Mutations in a minibinder against a Listeria LapB repeat protein

The target was the LapB repeat-containing protein from Listeria monocytogenes.

Target sequence: SKPVITADEKVSYPEGTSKTAAEFLTDIHATKDDGSPIEVDLNAFDFGTAGSYTVTLTAVDTAGKEATPIQVTIIITNDN

Starting binder sequence: VTDQEIEQLIDAIVELQRQVRKAAAADDAESKKEAKKLQKQLQQLHQDLVEALKEQKREKKKAAA

The two are predicted to dock like this:
């Protein structure tokens, strides 16, 4: 069966935050039912600019089955 | 723009994202059409939030001067 990704629906950070992909995935409690790694690409957006961004979580299990990708909303808030 | 207005936009974005996920998971033509419609609405809400945050930042900067 296909692996299933579980994660929070959104996360908020103040403007100017710096996060690696691993730190982001931990923050949103991203898990997969078989324990294999979850991938995310954070290179496309700027944590230093307030706004709303969508990122996609993907995963492939050891048998090569692809999980249904899920989207997570990242909110970068004004830091006042 | 108030913090409450920002929170309402965020809540709307998250709720609409849930609806998009549900519609995209279904395997019929009506659900796929609905998902596409909802995606356009979601893109608009993202843009609305960006503009609201810009306005709030301008107001805070003006008030601090």
């Amino acid at each position: 069966s296909k692996p299933v990704i579980t994660a929070d629906e959104k996360v908020s950070y103040p403007e100017g935050t710096s996060k690696t992909a691993a730190e982001f995935l931990t923050d949103i409690h991203a898990t997969k039912d078989d324990g294999s790694p979850i991938e995310v690409d954070l290179n496309a957006f700027d944590f230093g600019t307030a706004g709303s961004y969508t990122v996609t979580l993907t995963a492939v299990d050891t048998a090569g089955k692809e999980a249904t990708p899920i989207q997570v909303t990242i909110i970068i808030t004004n830091d006042n | 723009v108030t913090d409450q207005e920002i929170e309402q936009l965020i809540d709307a974005i998250v709720e609409l994202q849930r609806q998009v996920r549900k519609a995209a998971a279904a395997d019929d033509a009506e659900s796929k059409k609905e998902a596409k419609k909802l995606q356009k609405q979601l893109q608009q809400l993202h843009q609305d939030l960006v503009e609201a945050l810009k306005e709030q930042k301008r107001e805070k900067k003006k008030a601090a001067a």

All structures and outcomes described here were computed rather than measured, so they are plausible but untested predictions.

1. The first trial changed binder Leu53 to Phe. The leucine, on helix 2, lay against target Ala50 and Gly51, with a backbone hydrogen bond to Asn78. The predicted effect was positive, and the mutation was kept. The phenylalanine covered the same alanine and glycine and also rested against target Thr77 and Asn78, suggesting that a broad ring spanned this patch better.

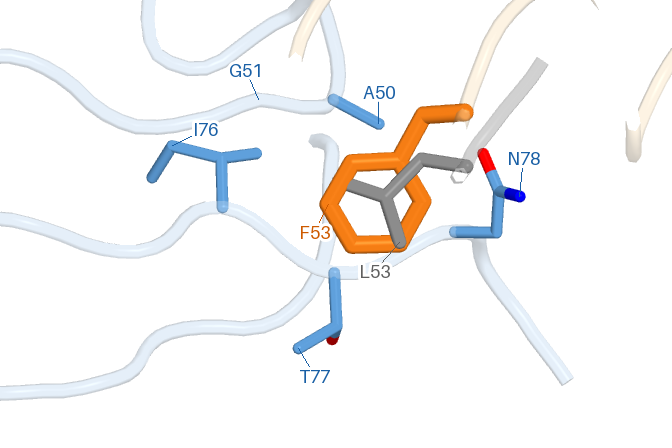
Binder Leu53 to Phe, with the old side chain gray, the new one orange, and target Ala50, Gly51, Thr77 and Asn78 blue. In every panel, a dashed line is a polar contact in that particular model; a bond that most other predictions lack is treated as absent in the text.

2. Binder His46 to Asn altered a helix 2 residue that hydrogen-bonded to target Ser52 and Thr54 and leaned on Ser52 and Tyr53. This had a positive predicted effect and was carried forward. Asparagine still bonded to the serine and threonine, though it gave up the serine backbone and the tyrosine, while binder Arg21 gained contact with target Ile70. A compact amide may have fitted more comfortably beside the hydroxyl groups.

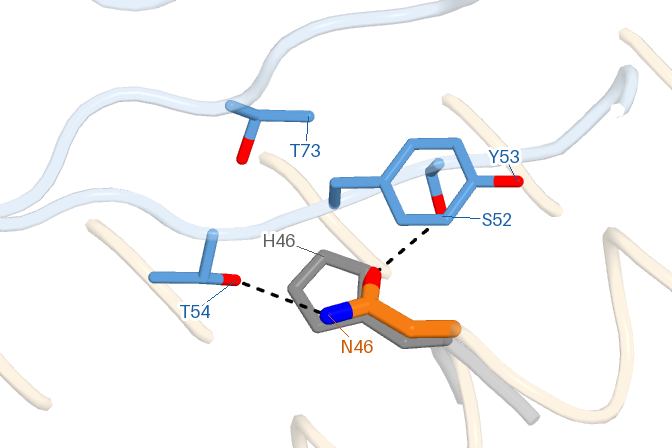
Binder His46 to Asn beside target Ser52, Tyr53 and Thr54.

3. On helix 1, binder Arg21 to Gln replaced a side chain that hydrogen-bonded to the target backbone at Asp8 and Gln71 and touched Ile70. The predicted effect was strongly negative, so arginine stayed. Glutamine only grazed target Pro69, Ile70 and Gln71, and binder Gln17 lost its bonds to the backbone of target Glu9 and Thr73, although it gained one to Gln71. Arginine's reach and branching hydrogen-bond donors probably steadied this whole region.

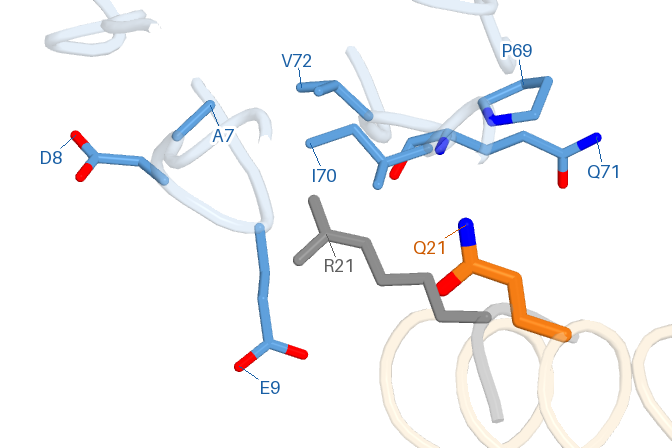
Binder Arg21 to Gln near target Asp8, Pro69, Ile70 and Gln71.

4. The mutation Gln17 to Arg fell one turn earlier on the binder helix. The glutamine lay along target Gln71, Val72 and Thr73, bonding to the backbone of Glu9, Val72 and Thr73 and to the Thr73 side chain. The predicted effect was again strongly negative, and the mutation was dropped. The complex could not be modelled reliably. Arginine may have been too bulky, and its side chain cannot accept hydrogen bonds as an amide can.

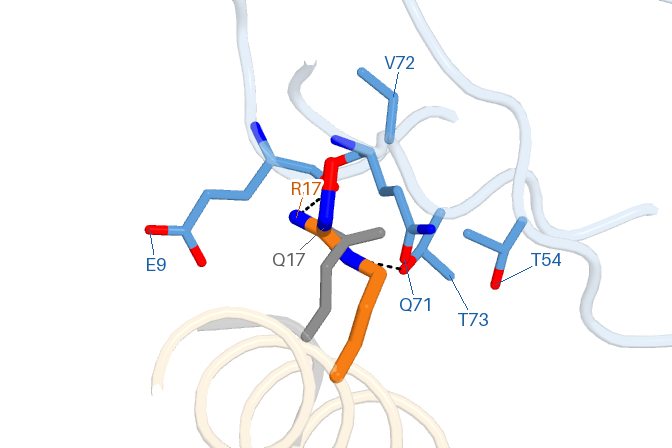
Binder Gln17 to Arg with target Glu9, Gln71, Val72 and Thr73.

5. This trial paired binder Leu42 to Phe with Phe53 to Gln, both on helix 2. Leu42 touched target Thr54, while Phe53 covered target Ala50, Gly51, Thr77 and Asn78. Together they had a large negative predicted effect, and neither was kept. No dependable binding geometry emerged. Losing the ring at 53 or adding bulk at 42 could have been responsible.

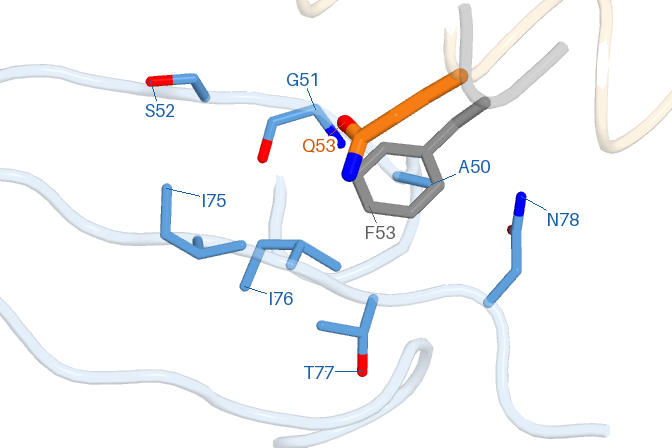
Binder Phe53 to Gln near target Ala50, Gly51, Thr77 and Asn78.

6. Binder Val14 to Leu lengthened a helix 1 side chain that sat against target Glu9 and Lys10. With a positive predicted effect, this became the best design so far. Leucine touched target Lys10 and Thr73, and binder Val20 met target Gln71, although binder Ile10 and Phe53 lost touch with target Lys10 and Thr77, respectively. Leucine's longer reach and greater preference for helices may both have helped.

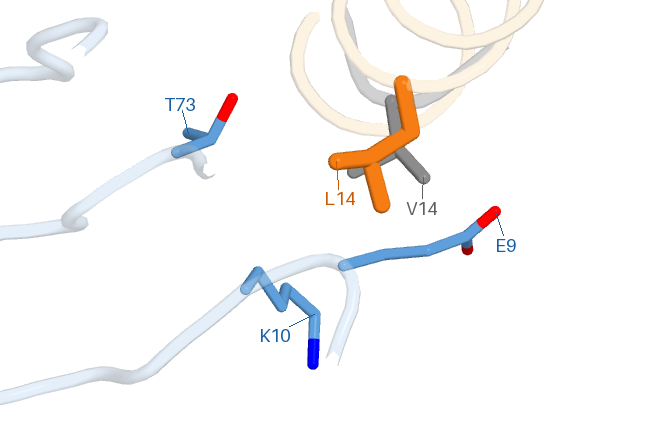
Binder Val14 to Leu beside target Glu9, Lys10 and Thr73.

7. Binder Asn46 to His and Phe53 to Leu restored two starting residues. The asparagine bonded to target Ser52 and Thr54, and the ring lay on target Ala50, Gly51 and Asn78. The predicted effect was negative, and the pair was discarded. Histidine regained its earlier contacts and leucine kept the ring's partners, but binder Leu42 and Leu49 came away from target Thr54 and Gly51, respectively. Helix 2 perhaps sat less snugly.

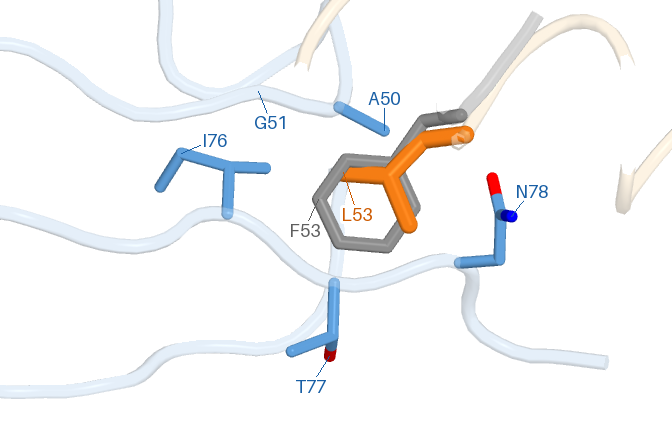
Binder Phe53 to Leu with target Ala50, Gly51 and Asn78.

8. Binder Gln17 to Asn was combined with Phe53 to Val. The glutamine bonded to target Glu9 and Thr73 and lay along Gln71 and Val72; the ring touched target Ala50, Gly51 and Asn78. The combination had a negative predicted effect and was not retained. Asparagine bonded only to the target Gln71 backbone, and valine reached only Ala50. Binder Arg21 and Asn46 picked up contacts, but apparently these did not offset the shortening of one or both side chains.

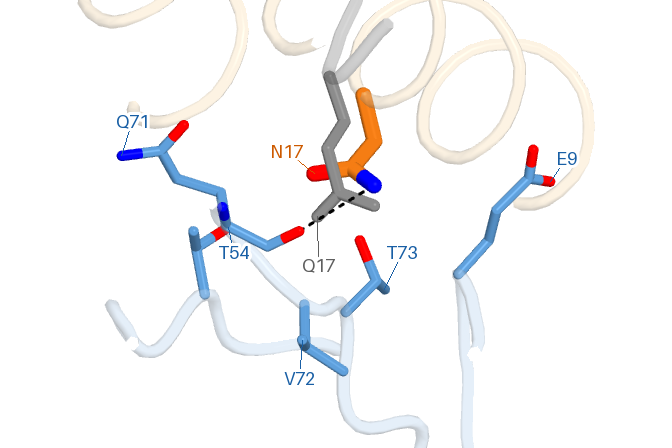
Binder Gln17 to Asn near target Glu9, Gln71, Val72 and Thr73.

9. Binder Asn46 to Thr replaced the amide that bonded to target Ser52 and Thr54. The predicted effect was strongly negative, leaving asparagine in place. Threonine touched Ser52 without those hydrogen bonds. On the other helix, binder Gln17 lost its hold on target Glu9, Gln71 and Val72. Threonine branches close to the backbone, and that shape may have shifted how the whole binder sat.

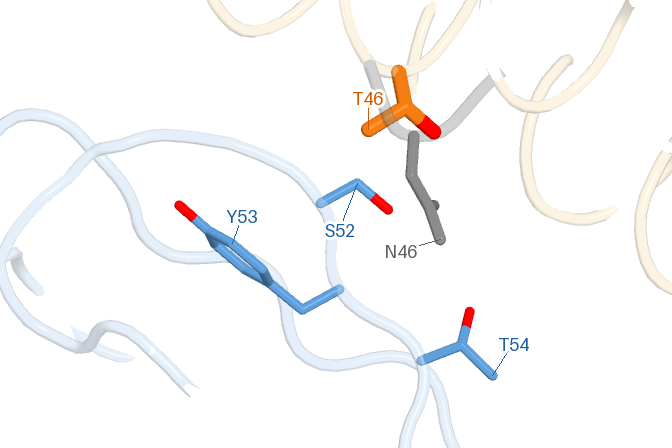
Binder Asn46 to Thr beside target Ser52, Tyr53 and Thr54.

10. Binder Leu42 to Ile came with Ala65 to Gln. The leucine rested on target Thr54, whereas the terminal alanine had no lasting target contact. The predicted effect was positive, and both mutations were carried forward. Isoleucine only brushed Thr54, and the glutamine found no steady partner. Binder Ile10 and Phe53 regained target Lys10 and Thr77, while binder Val20 and Arg21 lost their packing against target Gln71 and Ile70. These exchanges did not explain the gain.

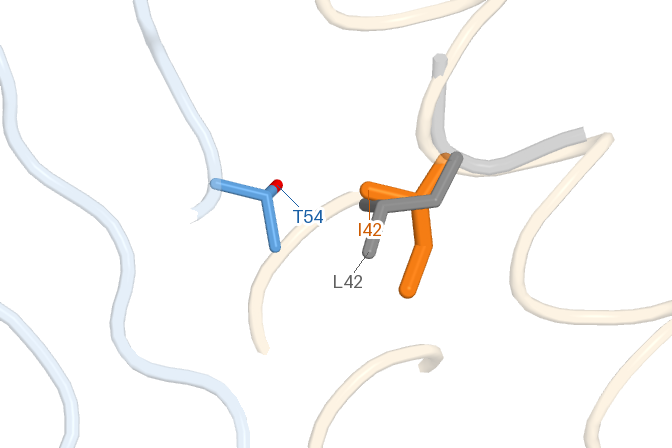
Binder Leu42 to Ile next to target Thr54.

11. On helix 2, binder Gln39 to Leu was paired with Leu49 to Val. The glutamine hardly reached target Gln71, and Leu49 lay on target Ser52. A positive predicted effect made this the best design so far. Leu39 settled against Gln71, and Val49 touched both Gly51 and Ser52 of the target, although binder Ile10 and Leu14 lost target Lys10 and Thr73. Closer packing along helix 2 was a plausible cause, but this trial could not divide the credit.

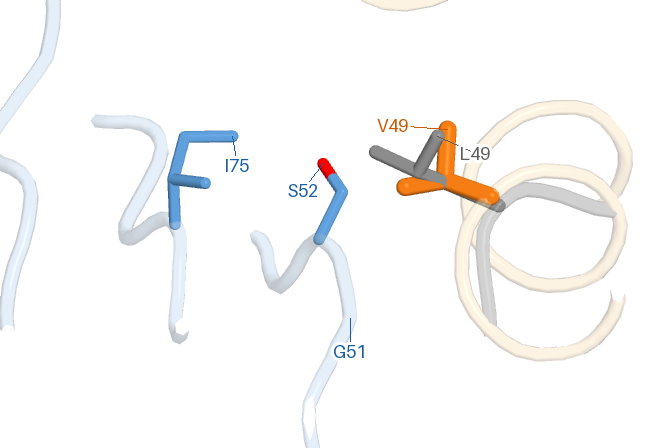
Binder Leu49 to Val with target Gly51, Ser52 and Ile75.

12. Binder Lys22 to Arg and Lys60 to Arg changed one residue on each helix. Lys22 had no stable target partner, while Lys60 touched target Asn80 and bonded to its backbone. The predicted effect was about neutral, and the lysines stayed. Arg22 likewise found no partner, and Arg60 only skimmed Asn80, suggesting that this contact with the end of the target chain mattered little.

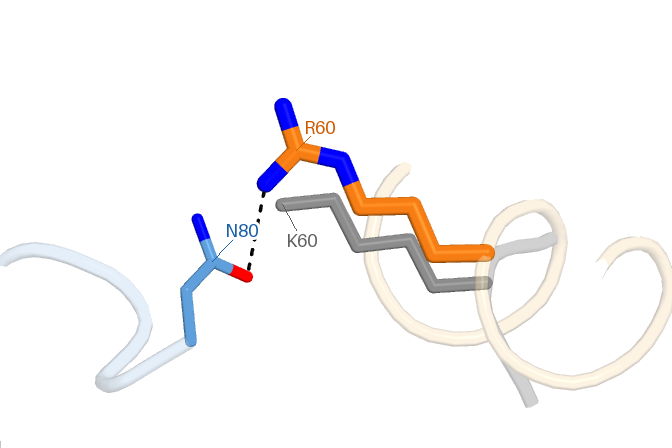
Binder Lys60 to Arg near target Asn80.

13. Binder Lys60 to Arg was then tried alone, again replacing the lysine that met target Asn80. There was essentially no predicted effect, and the mutation was not adopted. This time the arginine made no persistent target contact, which supported the inference that the Asn80 interaction was dispensable.

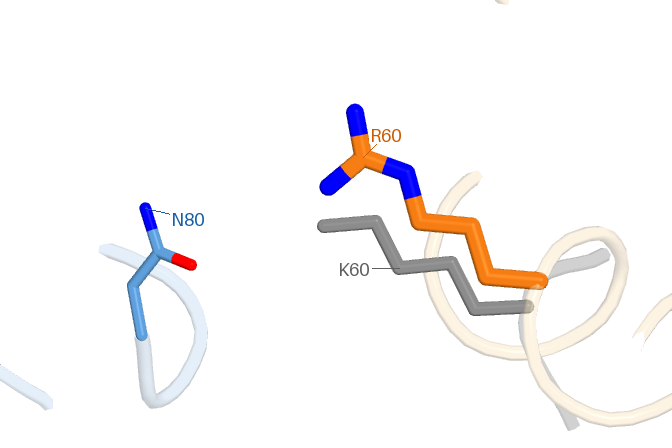
Binder Lys60 to Arg, shown with target Asn80.

14. This trial joined binder Asn46 to Ser with Phe53 to Met. The asparagine bonded to target Ser52 and Thr54, and the ring touched target Ala50, Gly51, Ile75, Thr77 and Asn78. The predicted effect was roughly neutral, so the best design so far stood. Serine scarcely reached the asparagine's partners, methionine kept Ala50, Gly51 and the backbone bond to Asn78, and binder Leu14 regained target Thr73. The thinner contacts did not explain this tolerance, which suggested that lost hydrogen bonds alone had not caused the threonine result in trial 9.

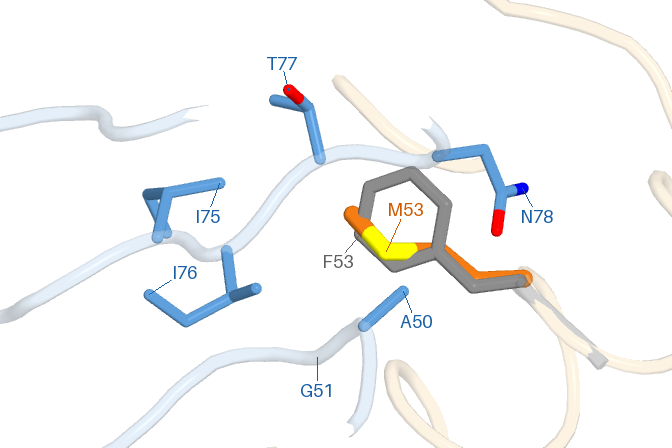
Binder Phe53 to Met among target Ala50, Gly51, Ile75, Thr77 and Asn78.

15. Binder Val49 to Leu was tried with Lys57 to Gly. The valine touched target Gly51 and Ser52, and the lysine, further along helix 2, formed a salt bridge with target Glu15. Their predicted effect was negative, and both were dropped. Leucine contacted only Ser52, and glycine lost the salt bridge and just brushed target Asn78. The missing charge pair, glycine's tendency to loosen helices, or the changed packing at 49 could each have contributed.

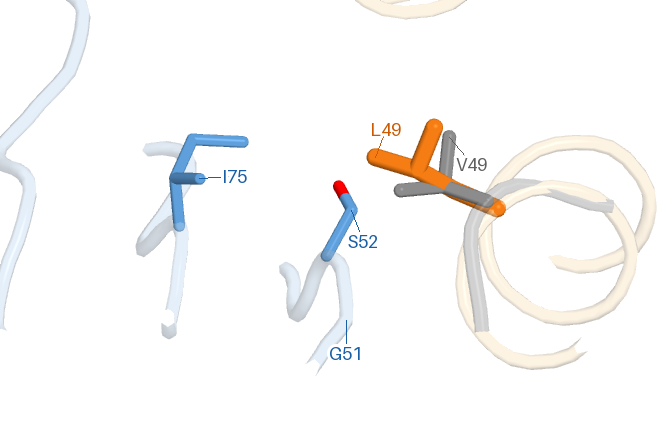
Binder Val49 to Leu beside target Gly51, Ser52 and Ile75.

16. Binder Leu39 to Gln returned the residue lying against target Gln71 to its starting identity. The predicted effect was close to neutral, and leucine was retained. Glutamine made only glancing contact with Gln71, while binder Leu14 picked up target Thr73. This pointed to Val49 as the likelier source of the gain in trial 11.

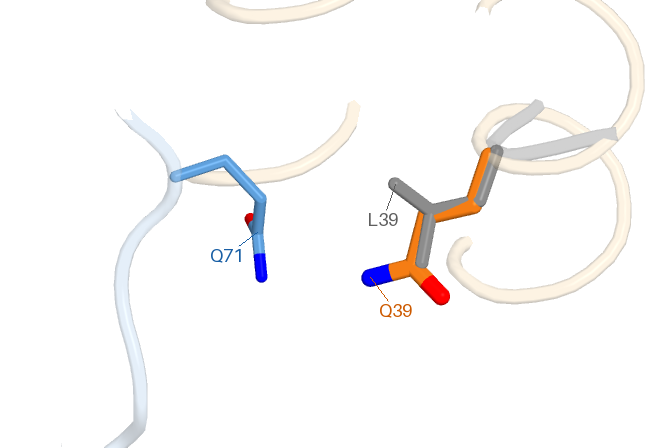
Binder Leu39 to Gln next to target Gln71.

17. Binder Gln17 to Asn and Asn46 to Gln exchanged the lengths of two amides. Gln17 bonded to the target backbone at Glu9, Gln71 and Thr73 and to the Thr73 side chain, and Asn46 to target Ser52 and Thr54. The predicted effect was negative, and neither was kept. Asn17 held only the Gln71 backbone, whereas Gln46 preserved the asparagine's bonds and added contact with target Tyr53. As in trial 8, lost reach at 17 was a likely cause, though not isolated.

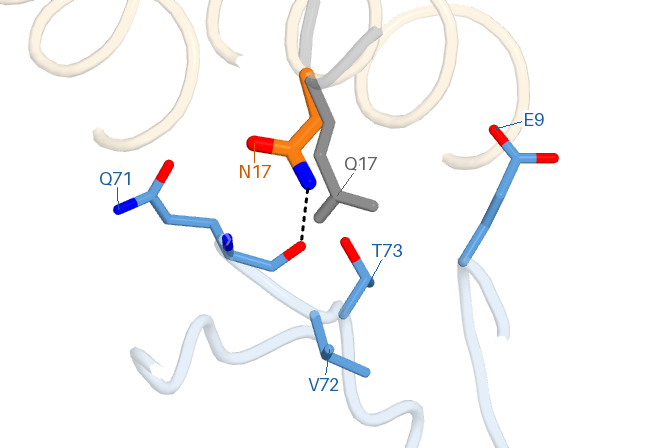
Binder Gln17 to Asn with target Glu9, Gln71, Val72 and Thr73.

18. Binder Lys61 to Arg changed a residue late in helix 2 that had no lasting target contact. The predicted effect was about neutral, and lysine remained. Arginine found no steady partner either, so exchanging one positive side chain for another presumably left the interface undisturbed.

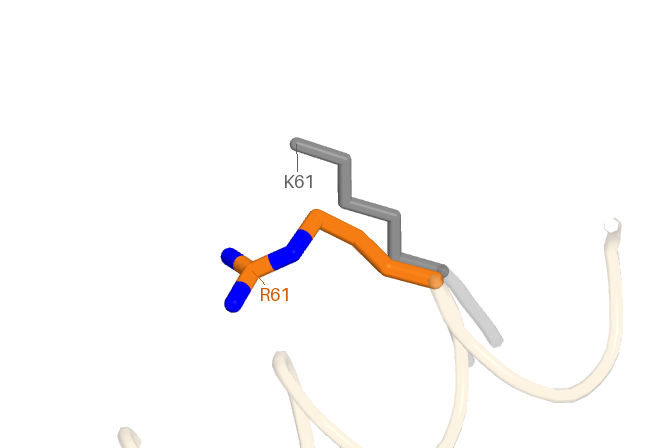
Binder Lys61 to Arg, with no target residue near enough to be drawn.

The best design overall came from trial 11 and carried Val14 to Leu, Gln39 to Leu, Leu42 to Ile, His46 to Asn, Leu49 to Val, Leu53 to Phe and Ala65 to Gln. Relative to the start, their combined predicted effect was strongly positive, and the interface was modelled with confidence.

Final binder sequence: VTDQEIEQLIDAILELQRQVRKAAAADDAESKKEAKKLLKQIQQLNQDVVEAFKEQKREKKKAAQ

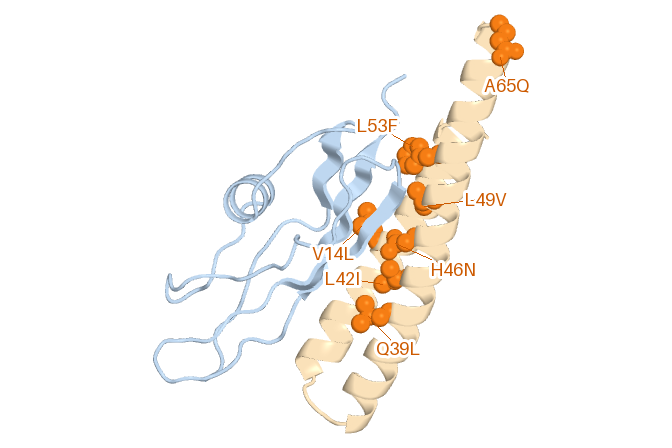
The final complex, with the target pale blue, the binder pale orange, and side chains that differ from the start as orange spheres.

On binder helix 1, the predictions favored polar side chains able to reach the target's backbone: Gln17 for target Glu9, Gln71 and Thr73, and Arg21 for target Asp8 and Gln71. Nearby, leucine was preferred to valine at binder position 14, against target Lys10. Binder Ile10 lay on target Ile75 and binder Arg18 formed a salt bridge with target Glu9, but neither was varied.

On helix 2, they favored a compact amide, Asn46, facing target Ser52 and Thr54, and a broad hydrophobic side chain, Phe53, over target Ala50, Gly51, Ile75, Thr77 and Asn78. Serine and methionine at these positions were tolerated as a pair. The small Val49 probably suited target Gly51 and Ser52, whereas the substitutions tried at binder positions 22, 39, 60 and 61 made little difference.

The clearest things to avoid in the binder, by these predictions, were arginine at 17, glutamine at 21 and threonine at 46. Asparagine at 17, phenylalanine at 42, glutamine or valine at 53, and glycine in place of the Lys57 that paired with target Glu15 also looked unfavorable, although each was seen only alongside another mutation.